# Shaping a nanobody against SkgA

A lone phenylalanine sits on a helix of the MerR-type helix-turn-helix domain of SkgA, a transcriptional regulator from Caulobacter vibrioides. That domain is our target, and the binder is a nanobody. All structures and changes in binding described here come from computer predictions of the interface, not from measurements.

Target sequence: VYTVKQMARLSGVSVRALHHYDAIGLLKPRAVGANGYRYYDRQDLLRLQQILFHRALETPLKDIQAALDQ

Starting nanobody: EVQLLESGGGEVQPGGSLRLSCAASGFTVSTSEMSWYRQAPGKQREWVSTIDSGGRTSYAESVKGRFTISRDNAKNTLYLQMSSLRAEDTAVYYCATYKRDIIGGTPVPTGYWGQGTLVTVKP

A model of the two together, with the target as the first chain:
Amino acid sequence: VYTVKQMARLSGVSVRALHHYDAIGLLKPRAVGANGYRYYDRQDLLRLQQILFHRALETPLKDIQAALDQ
Amino acid sequence: EVQLLESGGGEVQPGGSLRLSCAASGFTVSTSEMSWYRQAPGKQREWVSTIDSGGRTSYAESVKGRFTISRDNAKNTLYLQMSSLRAEDTAVYYCATYKRDIIGGTPVPTGYWGQGTLVTVKP
């Protein structure tokens, strides 16, 4: 289980980017704890790595969503 | 050192077929996420297809049912089988992958591209 800060550190993205991915539905947290913190699991980390793959190749976010949702 | 070399492009009639190849070195294709992209003159580069490390495939809607991504682990090579080609498929096709590089202690995903291979579908 990872917090948003741990996800950002492990993946090299900002917390703001993770909040953006949550807001547009590209990467939703697995759970939101009683403290309000977003939590992610290992499957979420793997999905983030795929998002970053497409981002490193300058793929528009909507195309990334289409690729990952198939 | 990651290197990607596309081949197999050429001129083809509408409705025709081509198979593109991407010979890879410096990493293992069978355990890597790899993609095909294309860029037509005057247009943005667009995603075509991806095969993930577990072998799952995905396709852009414009090519679904006509193109097939695959790989040959023994040859360390990625393929794109294209069929039912149309004029709008004319483009330079690129294979791509990424690796995580450490920059200042921070992992940064870095994209790697081949040089491209031109596919021309004649009018």

Numbering runs sequentially along each chain, without an antibody scheme. Edits are always to the binder, and each candidate is built from and compared with the best design so far.

## 1. P107I

What happens when P107I replaces a CDR3 proline with isoleucine? The candidate is predicted to bind better, and the edit stays. The starting design has no reliable placement on the target, whereas this one does. Ile107 itself makes no consistent contact, so the benefit may come from releasing proline's constraint on the loop.

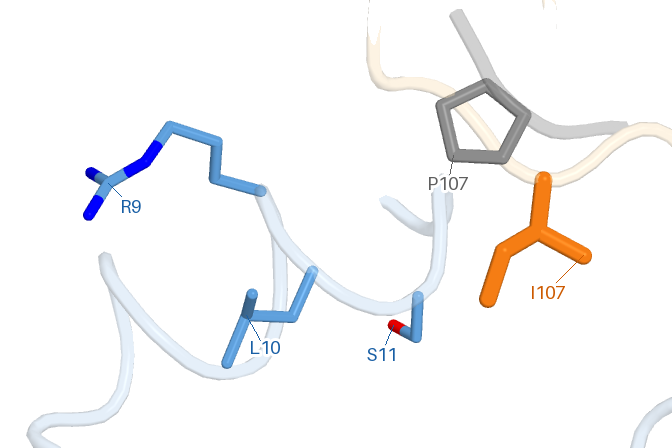
P107I near target Arg9, Leu10 and Ser11, with the old side chain gray, the new one orange and the target's residues blue. Dashes in these pictures mark polar contacts in a single prediction; the discussion ignores those that don't recur across predictions.

## 2. R56K

Does it matter which positive side chain CDR2 carries, as in R56K? Predicted binding is about the same, so arginine remains. Arg56 hydrogen-bonds to the backbone of target Gln70. Lysine keeps the charge, but its complex is too uncertain to show whether that bond survives.

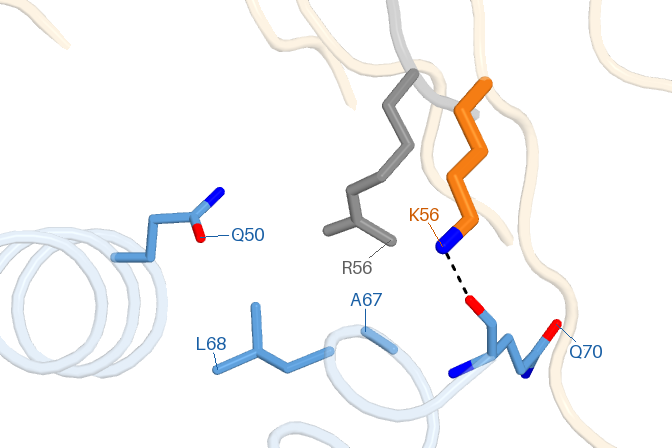
R56K beside target Gln50, Ala67, Leu68 and Gln70.

## 3. E33F and S58H

How do two rings fare, E33F in CDR1 and S58H in CDR2? They bring a predicted loss and are dropped. Beforehand, Glu33 lies against target Phe53, and Ser58 against target Ala67 and Gln70. Afterward the binder has no dependable placement, and neither edit can be singled out.

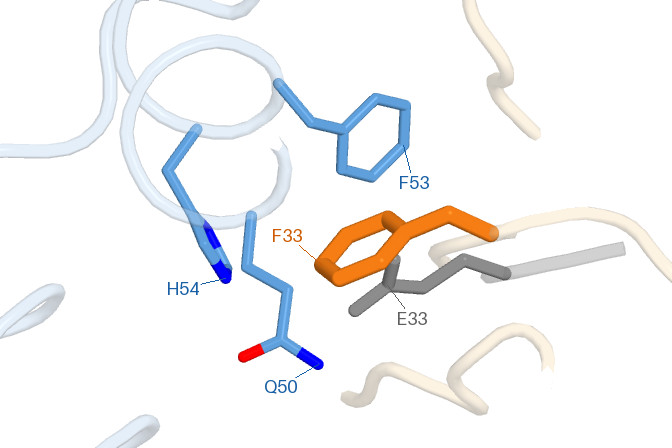
E33F with target Gln50, Phe53 and His54.

## 4. E33M and Y98V

What about a flexible methionine, E33M, together with a smaller CDR3 residue, Y98V? This pair is predicted to bind worse and is set aside. Both original residues touch target Phe53, and Tyr98 also meets target Ala56. The new arrangement is too uncertain for contacts to explain the loss.

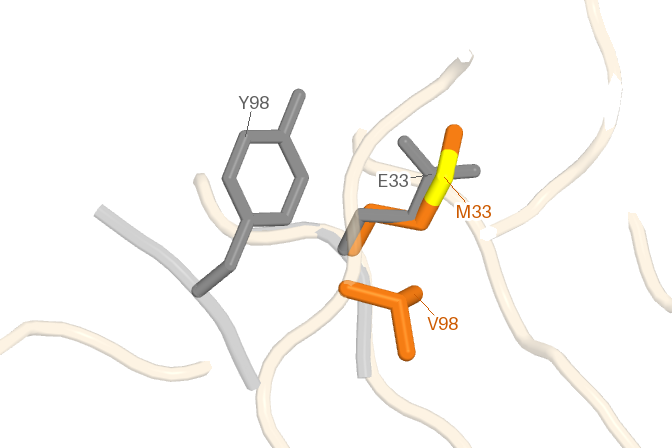
Y98V and E33M, with the old binder laid onto the new pose and no target residue close enough to draw.

## 5. E33L

And if E33L alone trades the acid for leucine? The result is a slight predicted loss, so Glu33 stays. A hydrophobic side chain seems a natural neighbor for target Phe53, yet no convincing complex emerges. Removing the charge is apparently not enough.

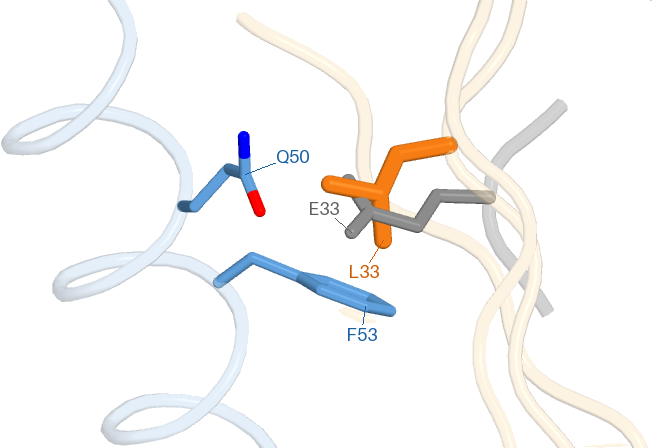
E33L next to target Gln50 and Phe53.

## 6. E33M and P109N

What comes of pairing E33M with P109N, which replaces a CDR3 proline with asparagine? A predicted gain follows, and both edits carry forward. Met33 keeps the contact with target Phe53 and adds target Gln50. Asn109 grazes target Ser11, Leu52 and Ala56, where proline had no lasting contact.

Elsewhere in CDR3, Arg100 now hydrogen-bonds to the backbone of target Leu10, and Ile107 rests on target Gly12. This suggests a resettled loop, although the credit belongs to the pair.

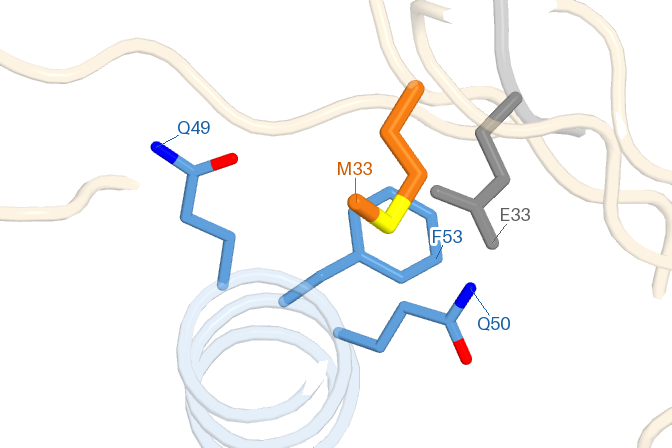
E33M among target Gln49, Gln50 and Phe53.

## 7. M34L

Does a branched side chain in CDR1, M34L, make a difference? Predicted binding hardly moves, and Met34 is retained. Either residue only brushes target Phe53. The binder's Trp47 gains a backbone hydrogen bond to target Asp63 while Met33 loses target Gln50, changes that may offset each other.

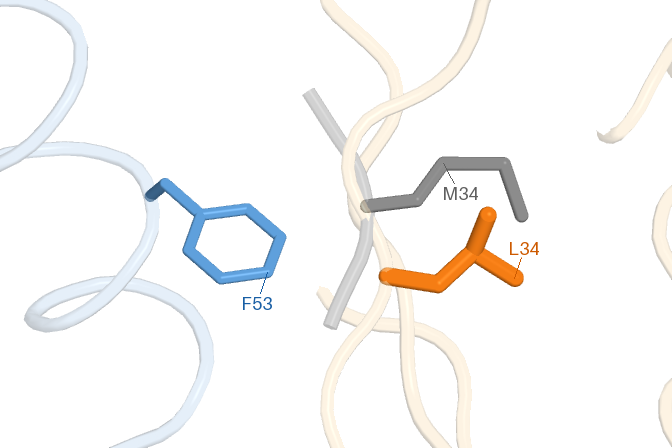
M34L beside target Phe53.

## 8. S35V and I107S

Suppose S35V makes CDR1 more hydrophobic while I107S makes CDR3 more polar? The candidate is predicted to bind far worse and is discarded. Ser35 sits against target Phe53 and Ile107 against target Ser11 and Gly12, but the edited binder has no clear placement. Valine may crowd the ring, or serine may offer the target's loop too little surface.

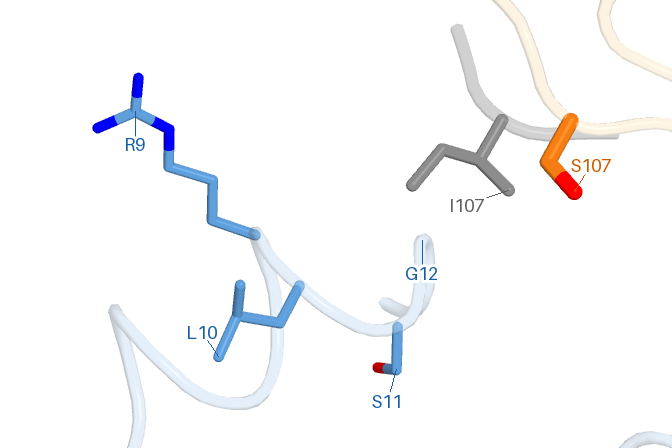
I107S near target Arg9, Leu10, Ser11 and Gly12.

## 9. M33V and D52S

How does the binder respond to two shorter side chains, M33V in CDR1 and D52S in CDR2? A large predicted loss rules the pair out. Met33 spans target Gln50 and Phe53, while the binder's Asp52 only skims that glutamine. Valine may lack methionine's reach, but with two edits and no trustworthy complex, the cause stays open.

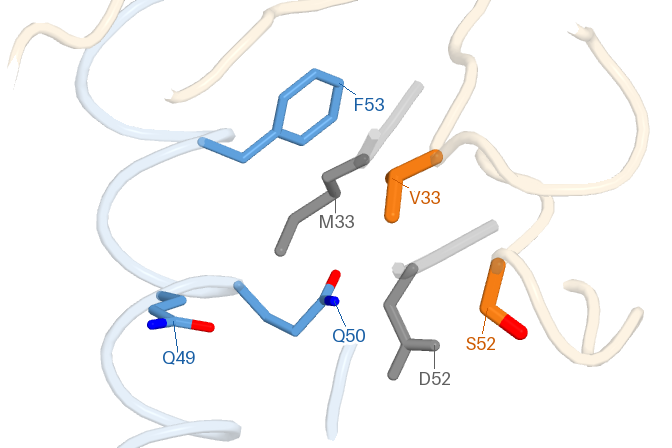
M33V and D52S with target Gln49, Gln50 and Phe53.

## 10. M34Y

What does an aromatic ring do in M34Y? It leaves predicted binding essentially unchanged and is not adopted. Tyrosine, like methionine and leucine, makes only glancing contact with target Phe53, so this side chain probably contributes little to the interface.

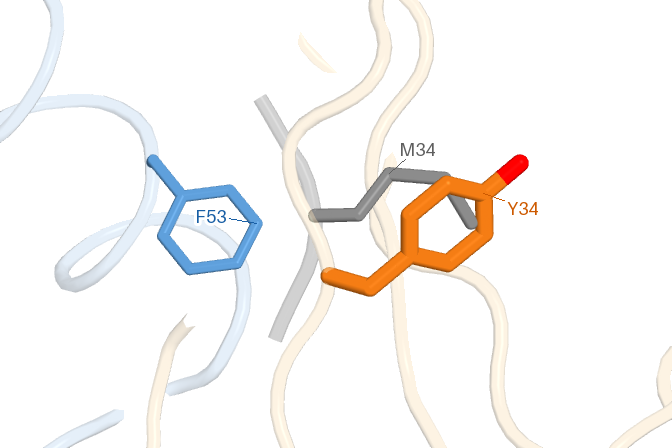
M34Y alongside target Phe53.

## 11. M33W

What if M33W puts the largest side chain next door? The prediction is about level, so Met33 stays. Tryptophan keeps target Gln50 and Phe53 and adds target Gln49, while the binder's Thr50 closes in on the phenylalanine. Extra contact does not automatically improve predicted binding.

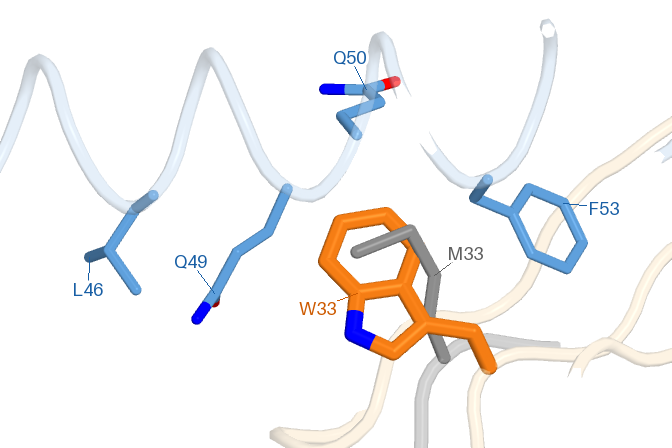
M33W among target Leu46, Gln49, Gln50 and Phe53.

## 12. M33W and I107Y

How does M33W behave alongside I107Y in CDR3? Together they are predicted to bind worse, and neither is kept. Trp33 makes the same contacts as in the previous candidate, but Tyr107 holds only target Gly12, giving up target Ser11.

The binder's Arg100 loses its bond to target Leu10, Ser58 leaves target Gln70, and Arg56 nears the like-charged target Arg42. Since M33W alone is neutral, tyrosine is the likely cause, at least in this pairing.

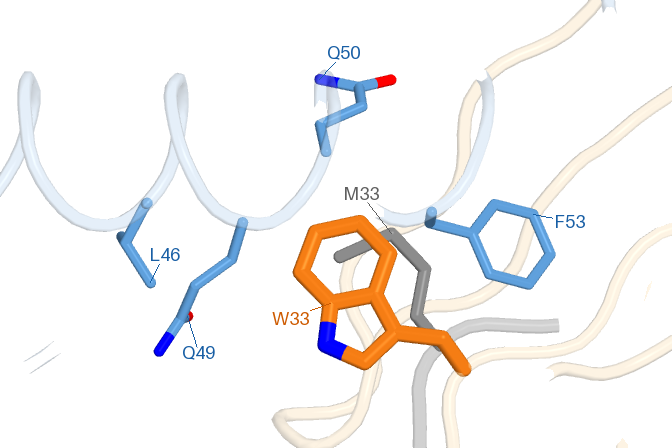
M33W with target Leu46, Gln49, Gln50 and Phe53.

## 13. M33V and A96I

What follows when M33V accompanies A96I at the base of CDR3? The predicted loss is large, and both edits are rejected. Ala96 fits against target Leu57, and Met33 against target Gln50 and Phe53, whereas the new binder finds no reliable position. Isoleucine may be too bulky, though valine, shared with candidate 9, is also suspect.

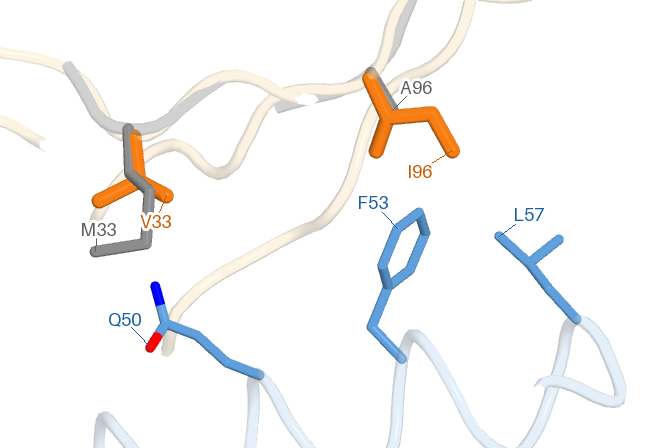
A96I and M33V near target Gln50, Phe53 and Leu57, with the old binder laid onto the new pose.

## 14. N109Y

Does enlarging a polar CDR3 residue through N109Y change anything? Predicted binding holds steady, and Asn109 remains. In place of asparagine's light touches, tyrosine leans on target Leu52 and hydrogen-bonds to the backbone of target Ser11. However, Arg100 loses its bond to target Leu10, perhaps making this an even trade.

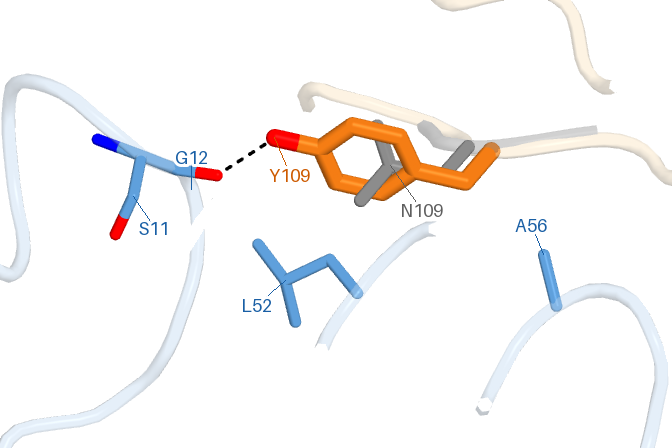
N109Y beside target Ser11, Gly12, Leu52 and Ala56.

## 15. R56K and S58T

What do two conservative CDR2 edits, R56K and S58T, do together? The candidate is predicted to bind better and becomes the best design so far. Arg56 has no stable contact by this stage, whereas Lys56 hydrogen-bonds to the backbone of target Gln70. Thr58 keeps serine's contacts with target Ala67 and Gln70.

R56K alone is neutral in candidate 2, so the gain may depend on threonine's extra methyl group or on the intervening edits.

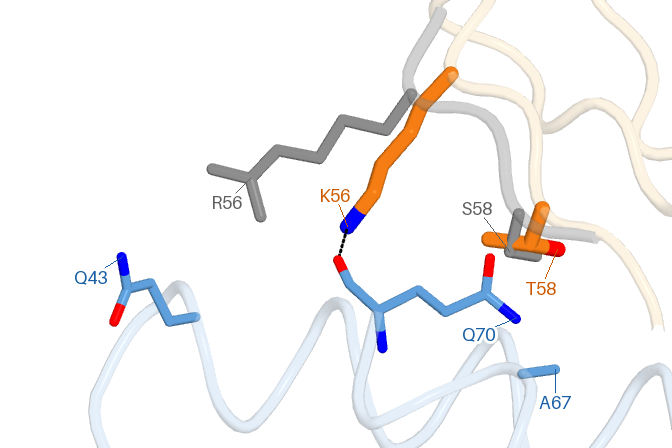
S58T and R56K with target Gln43, Ala67 and Gln70.

## 16. T50F and T58L

And if T50F and T58L turn two CDR2 threonines into larger hydrophobic residues? This candidate is predicted to bind far worse, so both threonines stay. Thr50 lightly touches target Phe53 and His54, while Phe50 presses on target Gln50 and Phe53. Leu58 only grazes target Ala67 and Gln70, where threonine sits snugly.

New hydrogen bonds form to target His54 and Gln50, but the binder's Trp47, Lys56 and Tyr98 lose target Asp63, Gln70 and Ala56, respectively. The added bulk may shift the whole binder.

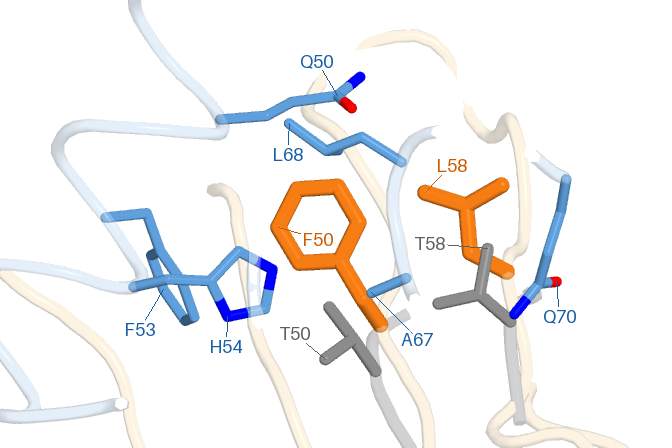
T58L and T50F among target Gln50, Phe53, His54, Ala67 and Gln70.

## 17. Y98V

What does Y98V do on its own in CDR3? It yields a predicted gain and is kept. Valine retains target Phe53 and Ala56 and exchanges target Leu52 for Leu57, suggesting that a compact hydrophobic group suits this patch. The same edit belongs to the losing pair in candidate 4, so the surrounding sequence appears to matter.

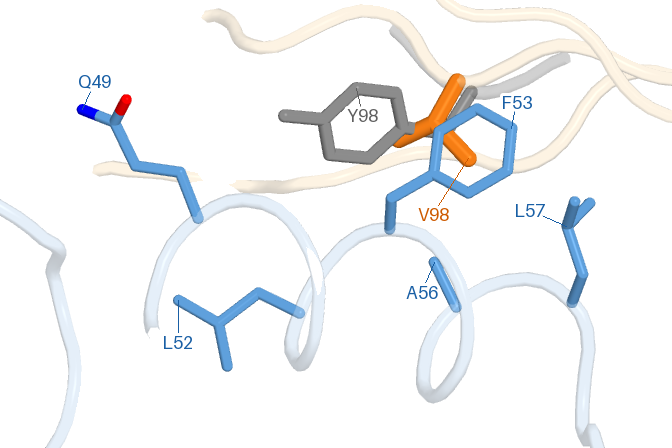
Y98V with target Gln49, Leu52, Phe53, Ala56 and Leu57.

## 18. T97L and R100W

How does CDR3 take two hydrophobic replacements, T97L and R100W? They produce a large predicted loss and are left behind. Thr97 only skims target Phe53 and Leu57, while Arg100 bonds to the backbone of target Leu10. Removing that anchor may contribute, but the new complex is uncertain, and candidate 14 loses the bond without a net penalty.

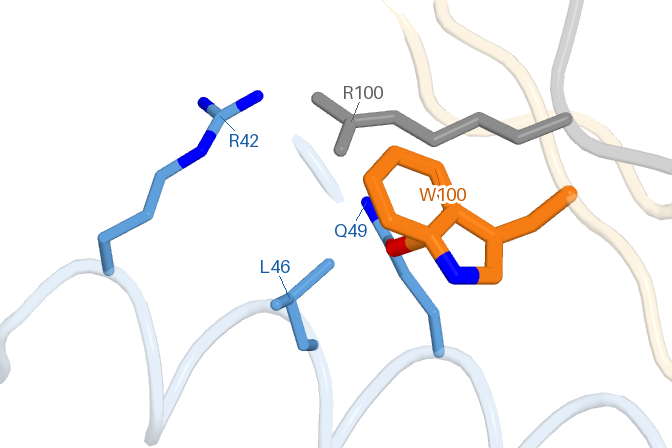
R100W near target Arg42, Leu46 and Gln49, with the old binder laid onto the new pose.

## 19. T58Y

What happens when T58Y places a hydroxyl-bearing ring in CDR2? There is no appreciable predicted change, and Thr58 stays. Tyrosine keeps target Gln70, gives up target Ala67 and hydrogen-bonds to target Gln50. Meanwhile Arg100 and Ile107 lose target Leu10 and Ser11, respectively, possibly canceling any benefit.

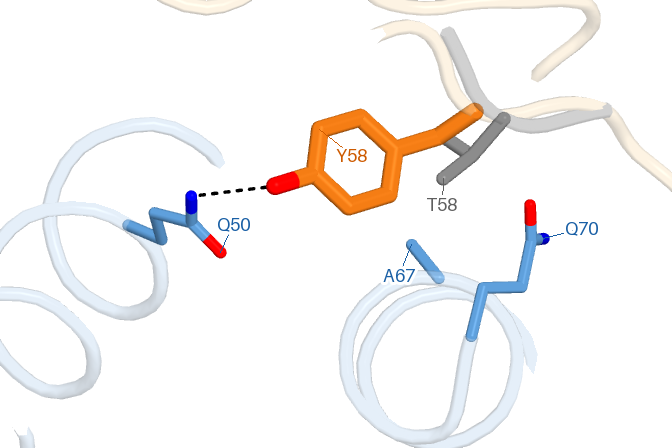
T58Y beside target Gln50, Ala67 and Gln70.

## What the predictions favor

Candidate 17 is the overall best, carrying E33M, R56K, S58T, Y98V, P107I and P109N. It is predicted to bind far better than the start, with moderate confidence in its modelled interface.

Final nanobody: EVQLLESGGGEVQPGGSLRLSCAASGFTVSTSMMSWYRQAPGKQREWVSTIDSGGKTTYAESVKGRFTISRDNAKNTLYLQMSSLRAEDTAVYYCATVKRDIIGGTIVNTGYWGQGTLVTVKP

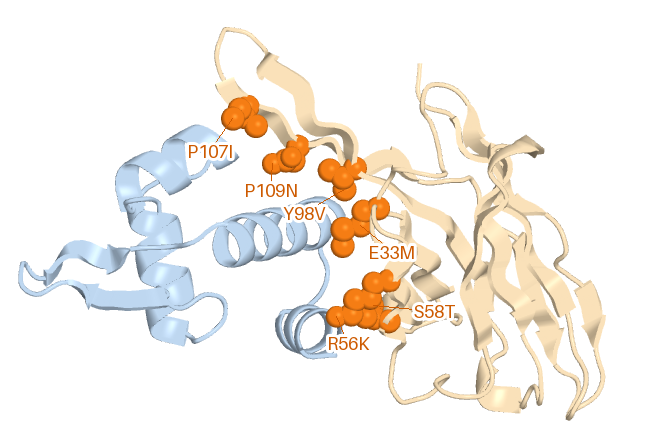
The final complex, with the target pale blue, the binder pale orange and side chains that differ from the start as orange spheres.

The predictions favor a close, mostly hydrophobic fit around target Phe53 and Leu57. The binder's Met33, Ser35 and Val98 surround the phenylalanine, while its Ala96, Val98, Tyr37 and Trp113 meet the leucine. Position 33 does well with methionine or tryptophan, and position 98 with compact valine. In the framework, Tyr37 also hydrogen-bonds to target Thr59, and Trp47 covers target His54, Asp63 and Ala67.

At the edges, the favored design uses hydrogen bonds involving backbone atoms: Lys56 and Tyr59 to target Gln70, and Arg100 to target Leu10. Threonine or tyrosine suits binder position 58, and Ile107 suits the turn at target Ser11 and Gly12.

The predictions discourage proline at binder position 107. On the evidence of paired edits only, they also caution against serine or tyrosine there, valine at 33, extra bulk at 35, 50 or 96, leucine at 58 or 97, and tryptophan at 100.